# A nanobody against a DUF4326 domain-containing protein

The target is a DUF4326 domain-containing protein with this sequence: MTTVVINLKGRIHDFGPRLEDAPEDLVYIGRRWTMGHWDLPQHPLYNPFAPDTPTRKRDGTRAEVMAKYRAYLVEHPELLAQVPALRGRTLACWCAPELCHGDVLAEIADGAAPPS

The starting nanobody, numbered sequentially along its chain, is: QVQLVESGGGLVQAGGSLRLSCAASRRTSDISTMAWFRQAPGKEREFVAKINSRDGITTYGDSVKGRFTISRDNAEYLVYLQMDSLKPEDTAVYYCAAWEYERGYRYRLARKYWGQGTQVTVSS

This is the structural model for those sequences.
């Protein structure tokens, strides 16, 4: 079983505009998103950190943001407890193929035993 | 690629029942989710019901909960929509839809496919 990450850019006709319009195996893991005719709710496991841009210092490089996100999950057991349910699902965000919190979630989910 | 053919539409009185069928070109085990959508004249296409092929979990649109039931034939080529307690506002073209897994990626979702649609008309 492999948890995968996809990017929703250009995919509204396949997976949108709302979660009910998407397949059951898809889990949107981002912030509330209403741009581009989408209407997606915020997922509890959204990434509160953002990488630096050329003009704005934020939470660091993408690698540093991923480390912060991982530490954040450890500090919030109620969130971490939700991650095993993502195993084998398609995690949807806006970042792939660039490194994103979906990759952290997929890694953790694939390392966990499914509930019996 | 998946081919979908709907049937079972027609004219029915309010309070009546219809059963729609969707024939898929391959076994549902290669398909992640099958769904029914509908589009009434002058309205956007709206979600009706979906069923996940792996675990059989079903989800319904709010306007049809308790009246419509999605199911699949264990012979694996048919998905049904049982529509009970029909109302004039259920009048629409009903479309079958499916998502398949990407070739070579068993758990990676690919594109959605649509059937041609079947007309359901509910008279008062």
């Amino acid at each position: 079983m492999t948890t995968v990450v996809i990017n929703l850019k250009g995919r509204i006709h396949d997976f949108g505009p709302r979660l009910e319009d998407a397949p059951e195996d898809l889990v949107y893991i981002g912030r509330r998103w209403t741009m581009g005719h989408w209407d997606l709710p915020q997922h509890p496991l959204y990434n509160p950190f953002a990488p630096d841009t050329p003009t704005r210092k934020r939470d660091g490089t993408r690698a540093e943001v991923m480390a912060k996100y991982r530490a954040y999950l450890v500090e919030h057991p109620e969130l971490l407890a939700q991650v095993p349910a993502l195993r084998g699902r398609t995690l949807a965000c806006w970042c792939a193929p660039e490194l994103c919190h979906g990759d952290v979630l997929a890694e953790i989910a694939d390392g966990a035993a499914p509930p019996s | 690629q998946v081919q979908l053919v709907e049937s079972g539409g027609g004219l029915v009185q309010a309070g009546g029942s219809l059963r729609l069928s969707c024939a898929a070109s391959r076994r549902t085990s290669d398909i992640s989710t099958m769904a029914w959508f509908r589009q009434a004249p002058g309205k956007e296409r709206e979600f009706v019901a979906k069923i996940n092929s792996r675990d059989g979990i079903t989800t319904y649109g709010d306007s049809v909960k308790g009246r419509f039931t999605i199911s699949r034939d264990n012979a694996e080529y048919l998905v049904y929509l049982q529509m009970d307690s029909l109302k004039p506002e259920d009048t629409a073209v009903y479309y079958c839809a499916a998502w398949e897994y990407e070739r070579g990626y068993r758990y990676r979702l690919a594109r959605k496919y649509w059937g041609q649609g079947t007309q359901v008309t509910v008279s008062s």

All structures and changes in binding here are a computational model's predictions, not measurements.

## CDR2 and its neighboring loops

What does D55->N do in the nanobody's CDR2?

It is predicted to improve binding and is carried forward. Neither side chain holds a steady contact with the target, but a hydrogen bond to target E24 passes from binder T59 to binder N52. That change of partner may contribute, though the contacts do not show how the mutation brings it about.

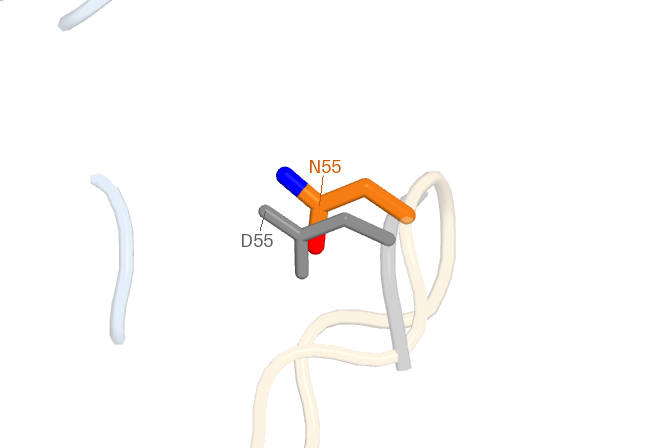
D55->N, with the old side chain gray and the new one orange; target residues would be blue, but none is close enough to be drawn. Each close-up shows one of several predicted models, with close polar atoms joined by dashes; a bond that most other predictions lack is treated as absent in the text.

How does the candidate T33->Q/W99->M/K112->Q compare?

The predicted effect is strongly negative, and the model cannot place the nanobody reliably. Binder W99 in CDR3 had rested against target F15, D21, A22 and P23 while hydrogen-bonding to the D14 backbone. Binder T33 had met target P23 and E24, and binder K112 target D14 and D21. Methionine lacks tryptophan's broad ring and NH donor, but any of the mutations could be responsible.

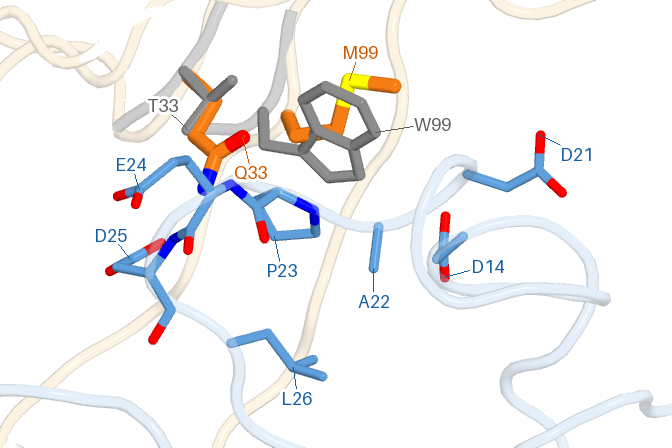
W99->M and T33->Q laid onto the earlier pose, beside target D14 and D21 through L26.

What about S53->R/I57->V, both in CDR2?

Predicted binding is essentially unchanged, so the pair is not kept. Binder position 53 has no lasting contact as serine or arginine. Valine at 57 lies against target E24 as isoleucine did, suggesting that the extra carbon adds little.

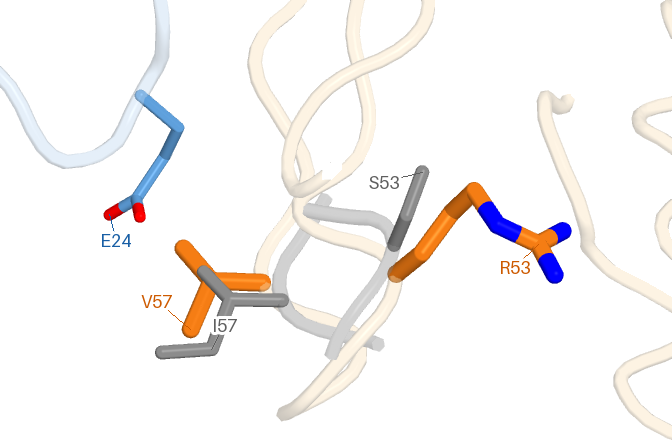
I57->V and S53->R, shown with target E24.

## The CDR3 face around W99

What happens with W99->F/Y101->F/L109->M?

This candidate is computed to be highly unfavorable, with no dependable binding geometry. The hydrophobic character survives, but phenylalanine can supply neither binder W99's hydrogen bond to target D14 nor binder Y101's to target D25. Binder L109, which had nestled among target F15, P23, L26 and T90, also changes shape. Lost polar contacts and a poorer fit are both plausible causes.

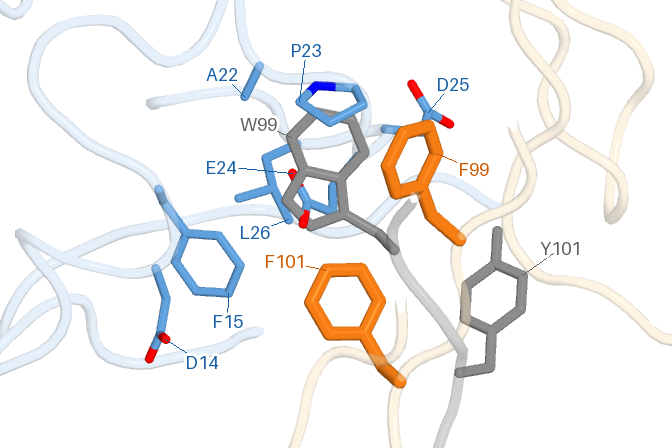
W99->F and Y101->F, with target D14, F15 and A22 through L26.

How does S32->W/W99->F/R108->E fare?

It is predicted to diminish binding sharply, and the complex becomes uncertain. Binder S32 had only brushed target P23 and D25, and binder R108 had grazed target I6. The central W99 therefore had the most to lose, although new bulk at 32 or the reversed charge at 108 could also hurt.

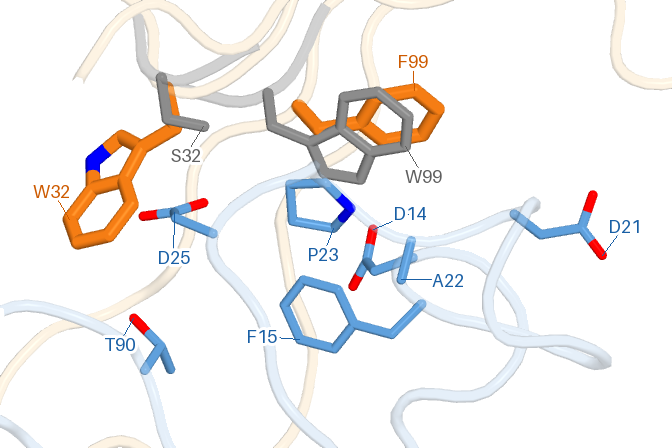
W99->F and S32->W placed on the earlier pose, near target D14, F15, D21 through P23, D25 and T90.

And W99->L/R106->H?

A large drop in binding is predicted, with no trustworthy arrangement of the two proteins. Binder R106 had hardly reached target V4, whereas W99 spanned target D14, F15 and D21 through P23. Leucine is smaller and has no side-chain donor, making it the likelier cause, though it is not tested alone.

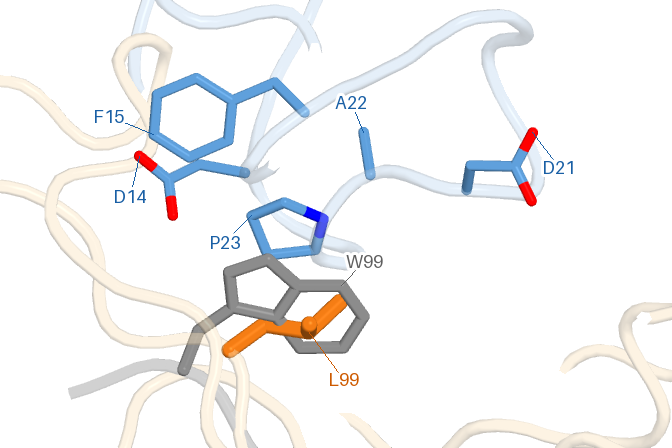
W99->L overlaid on the earlier pose, with target D14, F15, D21, A22 and P23.

## CDR2 side chains and the flanks of CDR3

What does K50->V do by itself?

It is predicted to impair binding severely, leaving the nanobody without a well-defined position. Binder K50 had hydrogen-bonded to the backbone of target L19, E20 and A22 and leaned on E24. Lysine's flexible chain can set its charged amino group among backbone carbonyls, whereas valine is short and nonpolar. With no other mutation present, this marks the lysine as important.

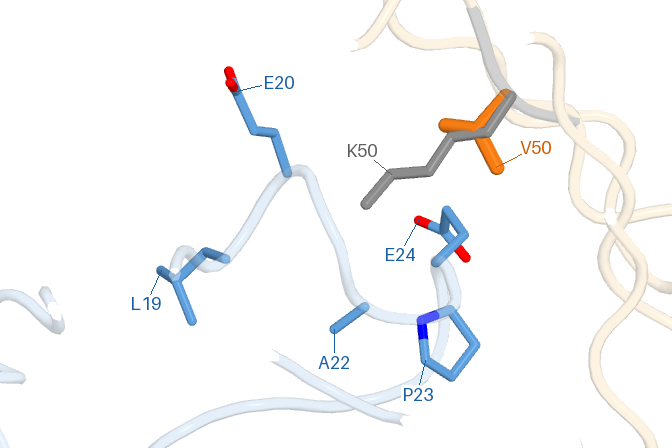
K50->V set onto the earlier pose, beside target L19, E20, A22, P23 and E24.

What is the effect of R106->T in CDR3?

It is computed to be about neutral and is not adopted. The arginine's glancing touch on target V4 disappears, and threonine finds no regular partner. This binder position seems to contribute little, which strengthens the suspicion that W99->L caused the earlier loss.

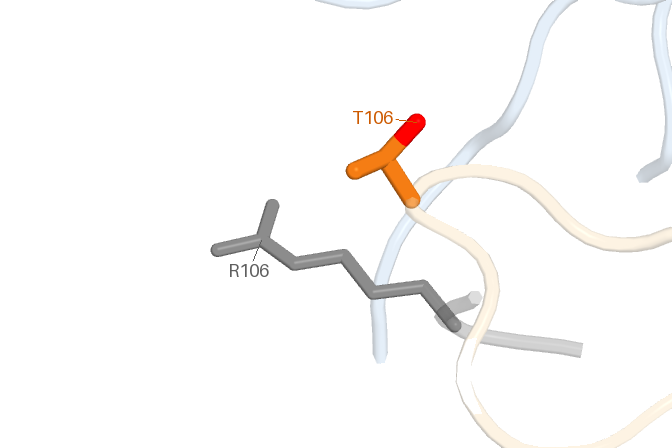
R106->T, with the old binder laid onto the new pose and no target residue near enough to be drawn.

How does the model rate Y101->R/R108->V/A110->K?

The predicted effect is heavily negative, and no convincing complex emerges. Binder Y101 had hydrogen-bonded to target D25, R108 had skimmed target I6, and the backbone of A110 had bonded to target R11. Arginine could in principle pair with D25, but its geometry differs from tyrosine's, and lysine at 110 may crowd or repel R11. These effects cannot be separated.

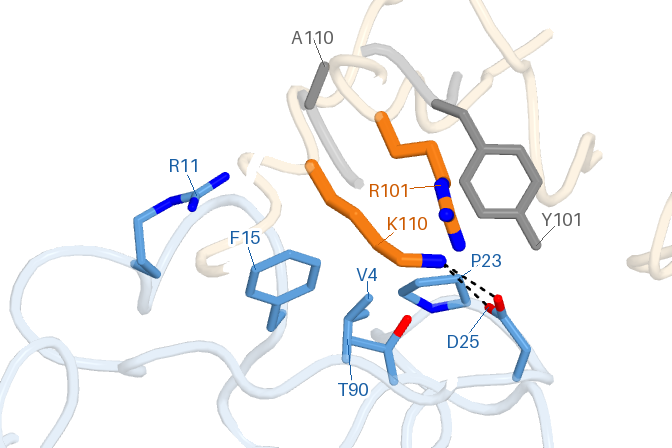
A110->K and Y101->R, with target V4, R11, F15, P23, D25 and T90.

Where does N52->T/R111->A/K112->R lead?

Binding is predicted to be greatly impaired, and the docking is unreliable. Binder N52 had both packed against and hydrogen-bonded to target E24, which the shorter threonine may not reach. Binder K112 had engaged target D14 and D21, while R111 only brushed target R11 and D14. Keeping a positive charge at 112 does not protect this combination.

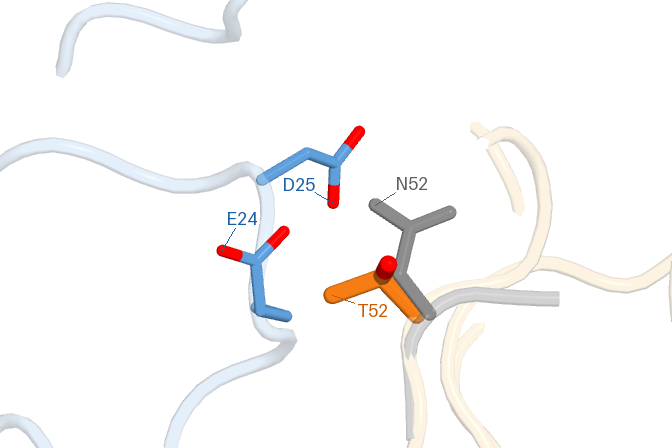
N52->T superimposed on the earlier pose, next to target E24 and D25.

What comes of S53->R/I57->V/A110->G?

This candidate is predicted to boost binding and becomes the best design so far. The CDR2 pair was neutral on its own and again leaves the contacts alone, so A110->G is the likely source. Glycine gives up alanine's backbone hydrogen bond to target R11 and only grazes R11 and F15. Meanwhile, binder Y107 gains packing on target T2 and a backbone hydrogen bond to T90. A more flexible CDR3 may settle better along this edge.

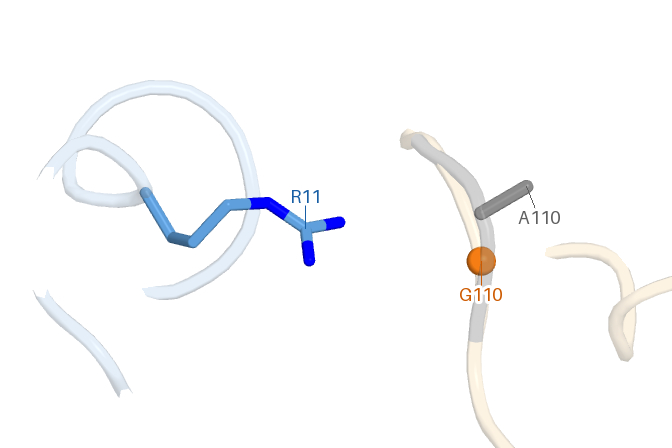
A110->G beside target R11.

## The acidic stretch and the strand edge

How does K50->A/Y101->R/L109->F perform?

It is computed to be very unfavorable, and its placement on the target is unresolved. Alanine cannot make binder K50's bonds to the target backbone, a loss that may suffice, judging by K50->V. The candidate also replaces binder Y101, the partner of target D25, and puts a bulky ring where binder L109 fitted against target F15, P23, D25, L26 and T90.

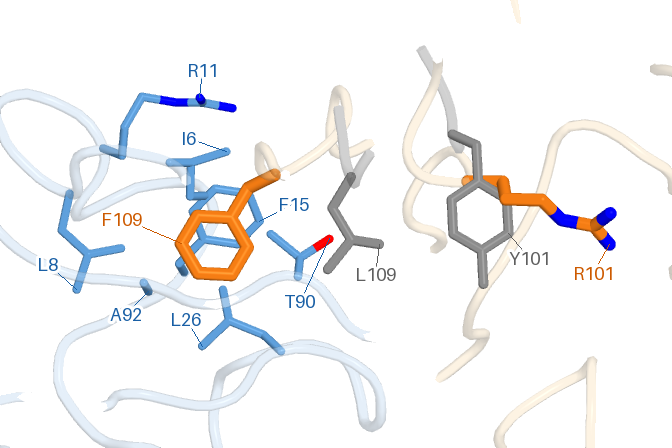
L109->F and Y101->R laid onto the earlier pose, with target I6, L8, R11, F15, L26, T90 and A92.

What follows from S32->L/R108->K?

Predicted binding is greatly diminished, with no clear bound arrangement. Binder R108 now packs on target I6, and lysine keeps the charge without the flat guanidinium group. Binder S32 scarcely meets target P23 and D25, yet leucine could be too large or too nonpolar there. The contacts do not settle which matters.

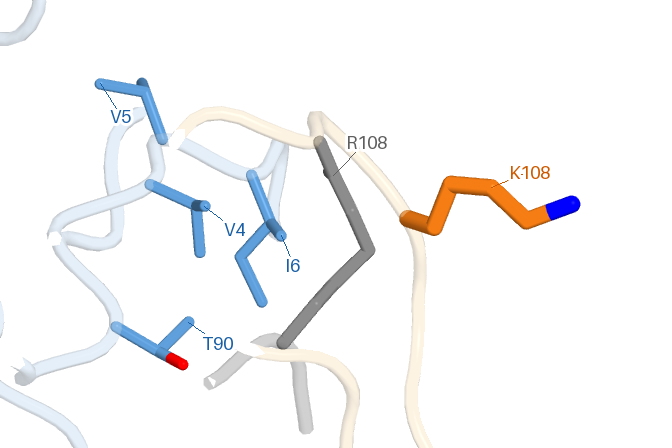
R108->K placed on the earlier pose, near target V4, V5, I6 and T90.

What does N55->Q change?

Its predicted effect is strongly negative. Binder N55 lightly touches target E24, glutamine keeps no steady contact, and binder T59 regains its hydrogen bond to E24. These small shifts do not explain so large a loss. Since both amides are uncharged, charge removal alone cannot account for the preference for asparagine, and local loop shape may be involved.

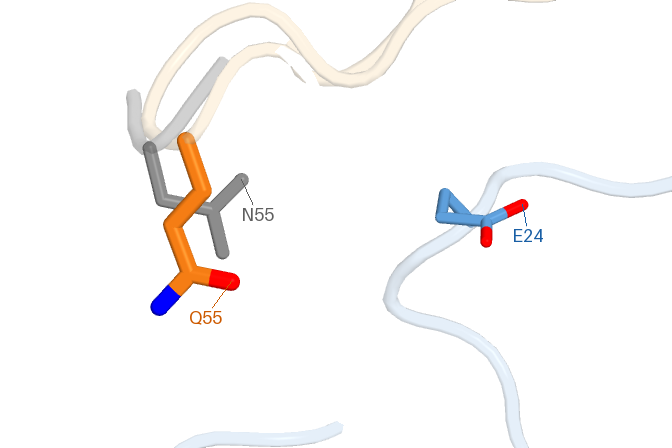
N55->Q, shown with target E24.

How about V57->R/Y107->I/G110->R?

The set is predicted to impair binding badly, and the model finds no firm way to dock it. Binder V57 had rested on target E24, while Y107 lay against target T2 and G88 and bonded through its backbone to T90. Isoleucine removes that flat ring. Arginine at 110 adds bulk and positive charge near target R11, as lysine did earlier, though neither is tested alone.

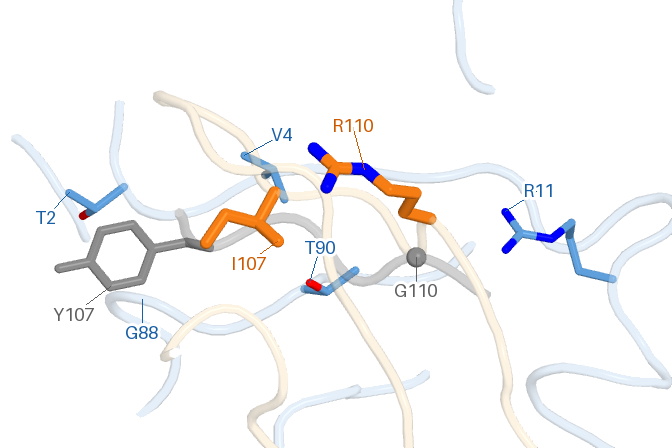
Y107->I and G110->R overlaid on the earlier pose, with target T2, V4, R11, G88 and T90.

What results from S32->R/K50->R/Y107->E?

It is computed to be markedly unfavorable. Binder R50 still bonds to the backbone of target E20 and A22 and adds packing on P23, but misses L19. Binder E107 gives up target T2, G88 and T90 for a faint touch on V4, and R32 only grazes target D25. Binder R106 gains packing on target T2 and V4, but T33 and V57 lose their hold on target E24, and W99 on target D21. The damage is widespread and cannot be assigned to one mutation.

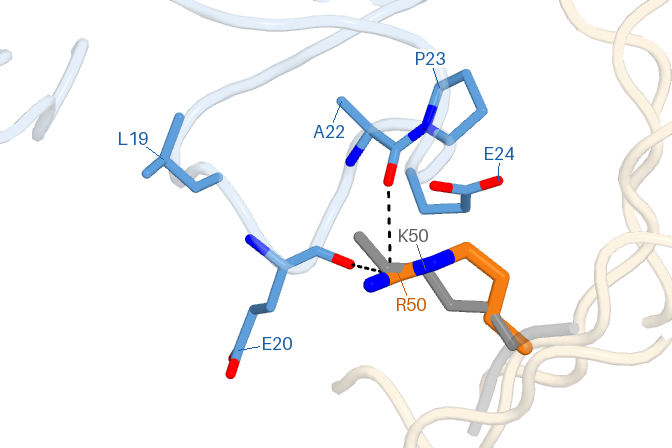
K50->R among target L19, E20, A22, P23 and E24.

How does Y107->F/L109->V turn out?

The predicted effect is positive, and both mutations are kept. Binder F107 preserves the contacts with target T2, G88 and T90, so the hydroxyl appears dispensable. Binder V109 still packs against target F15, P23, L26 and T90, leaves D25, and adds a backbone hydrogen bond to T90. The shorter side chain may let CDR3 approach this strand more closely, though neither mutation is isolated.

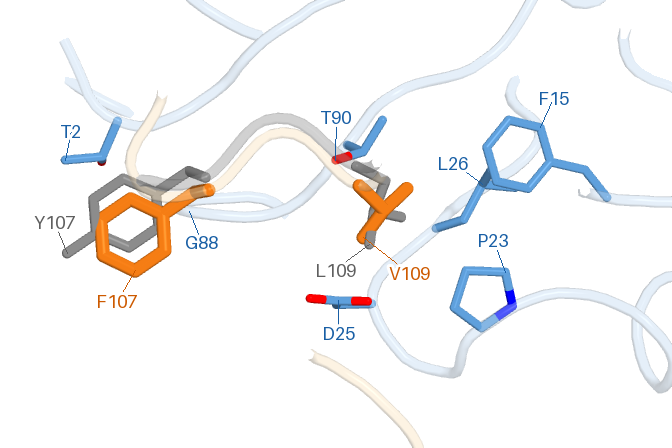
L109->V and Y107->F, with target T2, F15, P23, D25, L26, G88 and T90.

What happens with V57->I/F107->Y/R111->Y?

It is predicted to diminish binding steeply, and the binding mode becomes doubtful. Binder V57 had packed on target E24, and F107 on target T2 and G88, but both revert to residues tolerated earlier. Suspicion thus falls on R111->Y, although that arginine only brushed target R11 and D14, so the contacts offer no clear explanation.

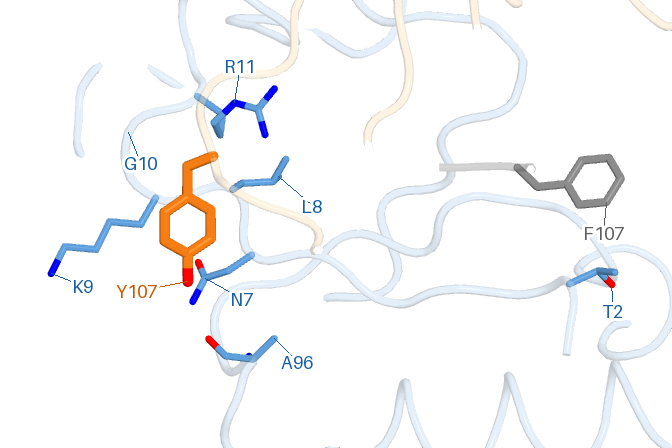
F107->Y set onto the earlier pose, with target T2, N7 through R11 and A96.

## The interface as a whole

Which design comes out best?

The best carries S53->R/D55->N/I57->V/Y107->F/L109->V/A110->G. It is predicted to bind far better than the starting nanobody, with a confidently modelled interface.

Its sequence is: QVQLVESGGGLVQAGGSLRLSCAASRRTSDISTMAWFRQAPGKEREFVAKINRRNGVTTYGDSVKGRFTISRDNAEYLVYLQMDSLKPEDTAVYYCAAWEYERGYRFRVGRKYWGQGTQVTVSS

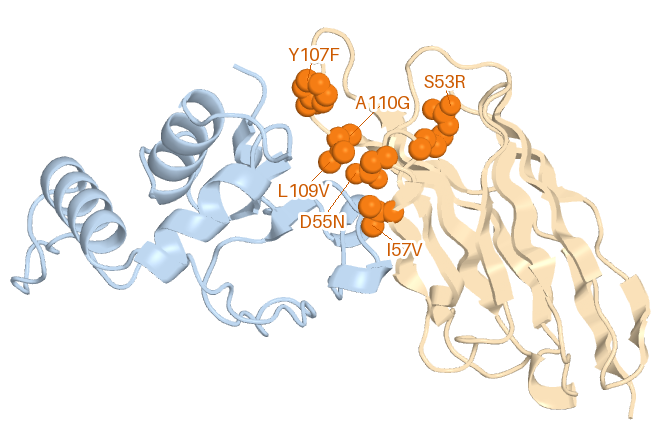
The final complex, with the target pale blue, the binder pale orange and the side chains that differ from the start as orange spheres.

What does this target want from a binder?

Along the target's acidic stretch from L19 to D25, the predictions favor lysine at binder position 50 to meet the backbone, and tryptophan at 99 to cover F15 and D21 through P23 while bonding to D14. Binder T33, N52 and Y101 supply hydrogen bonds to target E24 and D25, and V57 packs on E24. Framework F37 and F47 rest on target D21 and E20, and binder K112 meets target D14.

Toward target T90, they favor an aromatic ring at binder position 107 and a compact hydrophobe at 109, both with backbones able to bond to it. Glycine suits 110, and R108 lies against target V4 and I6.

The predictions argue against K50->V and N55->Q, each costly alone, and more tentatively against replacing W99 or Y101, enlarging S32, losing the ring at 107 or placing a long basic side chain at 110, all tested only in combinations.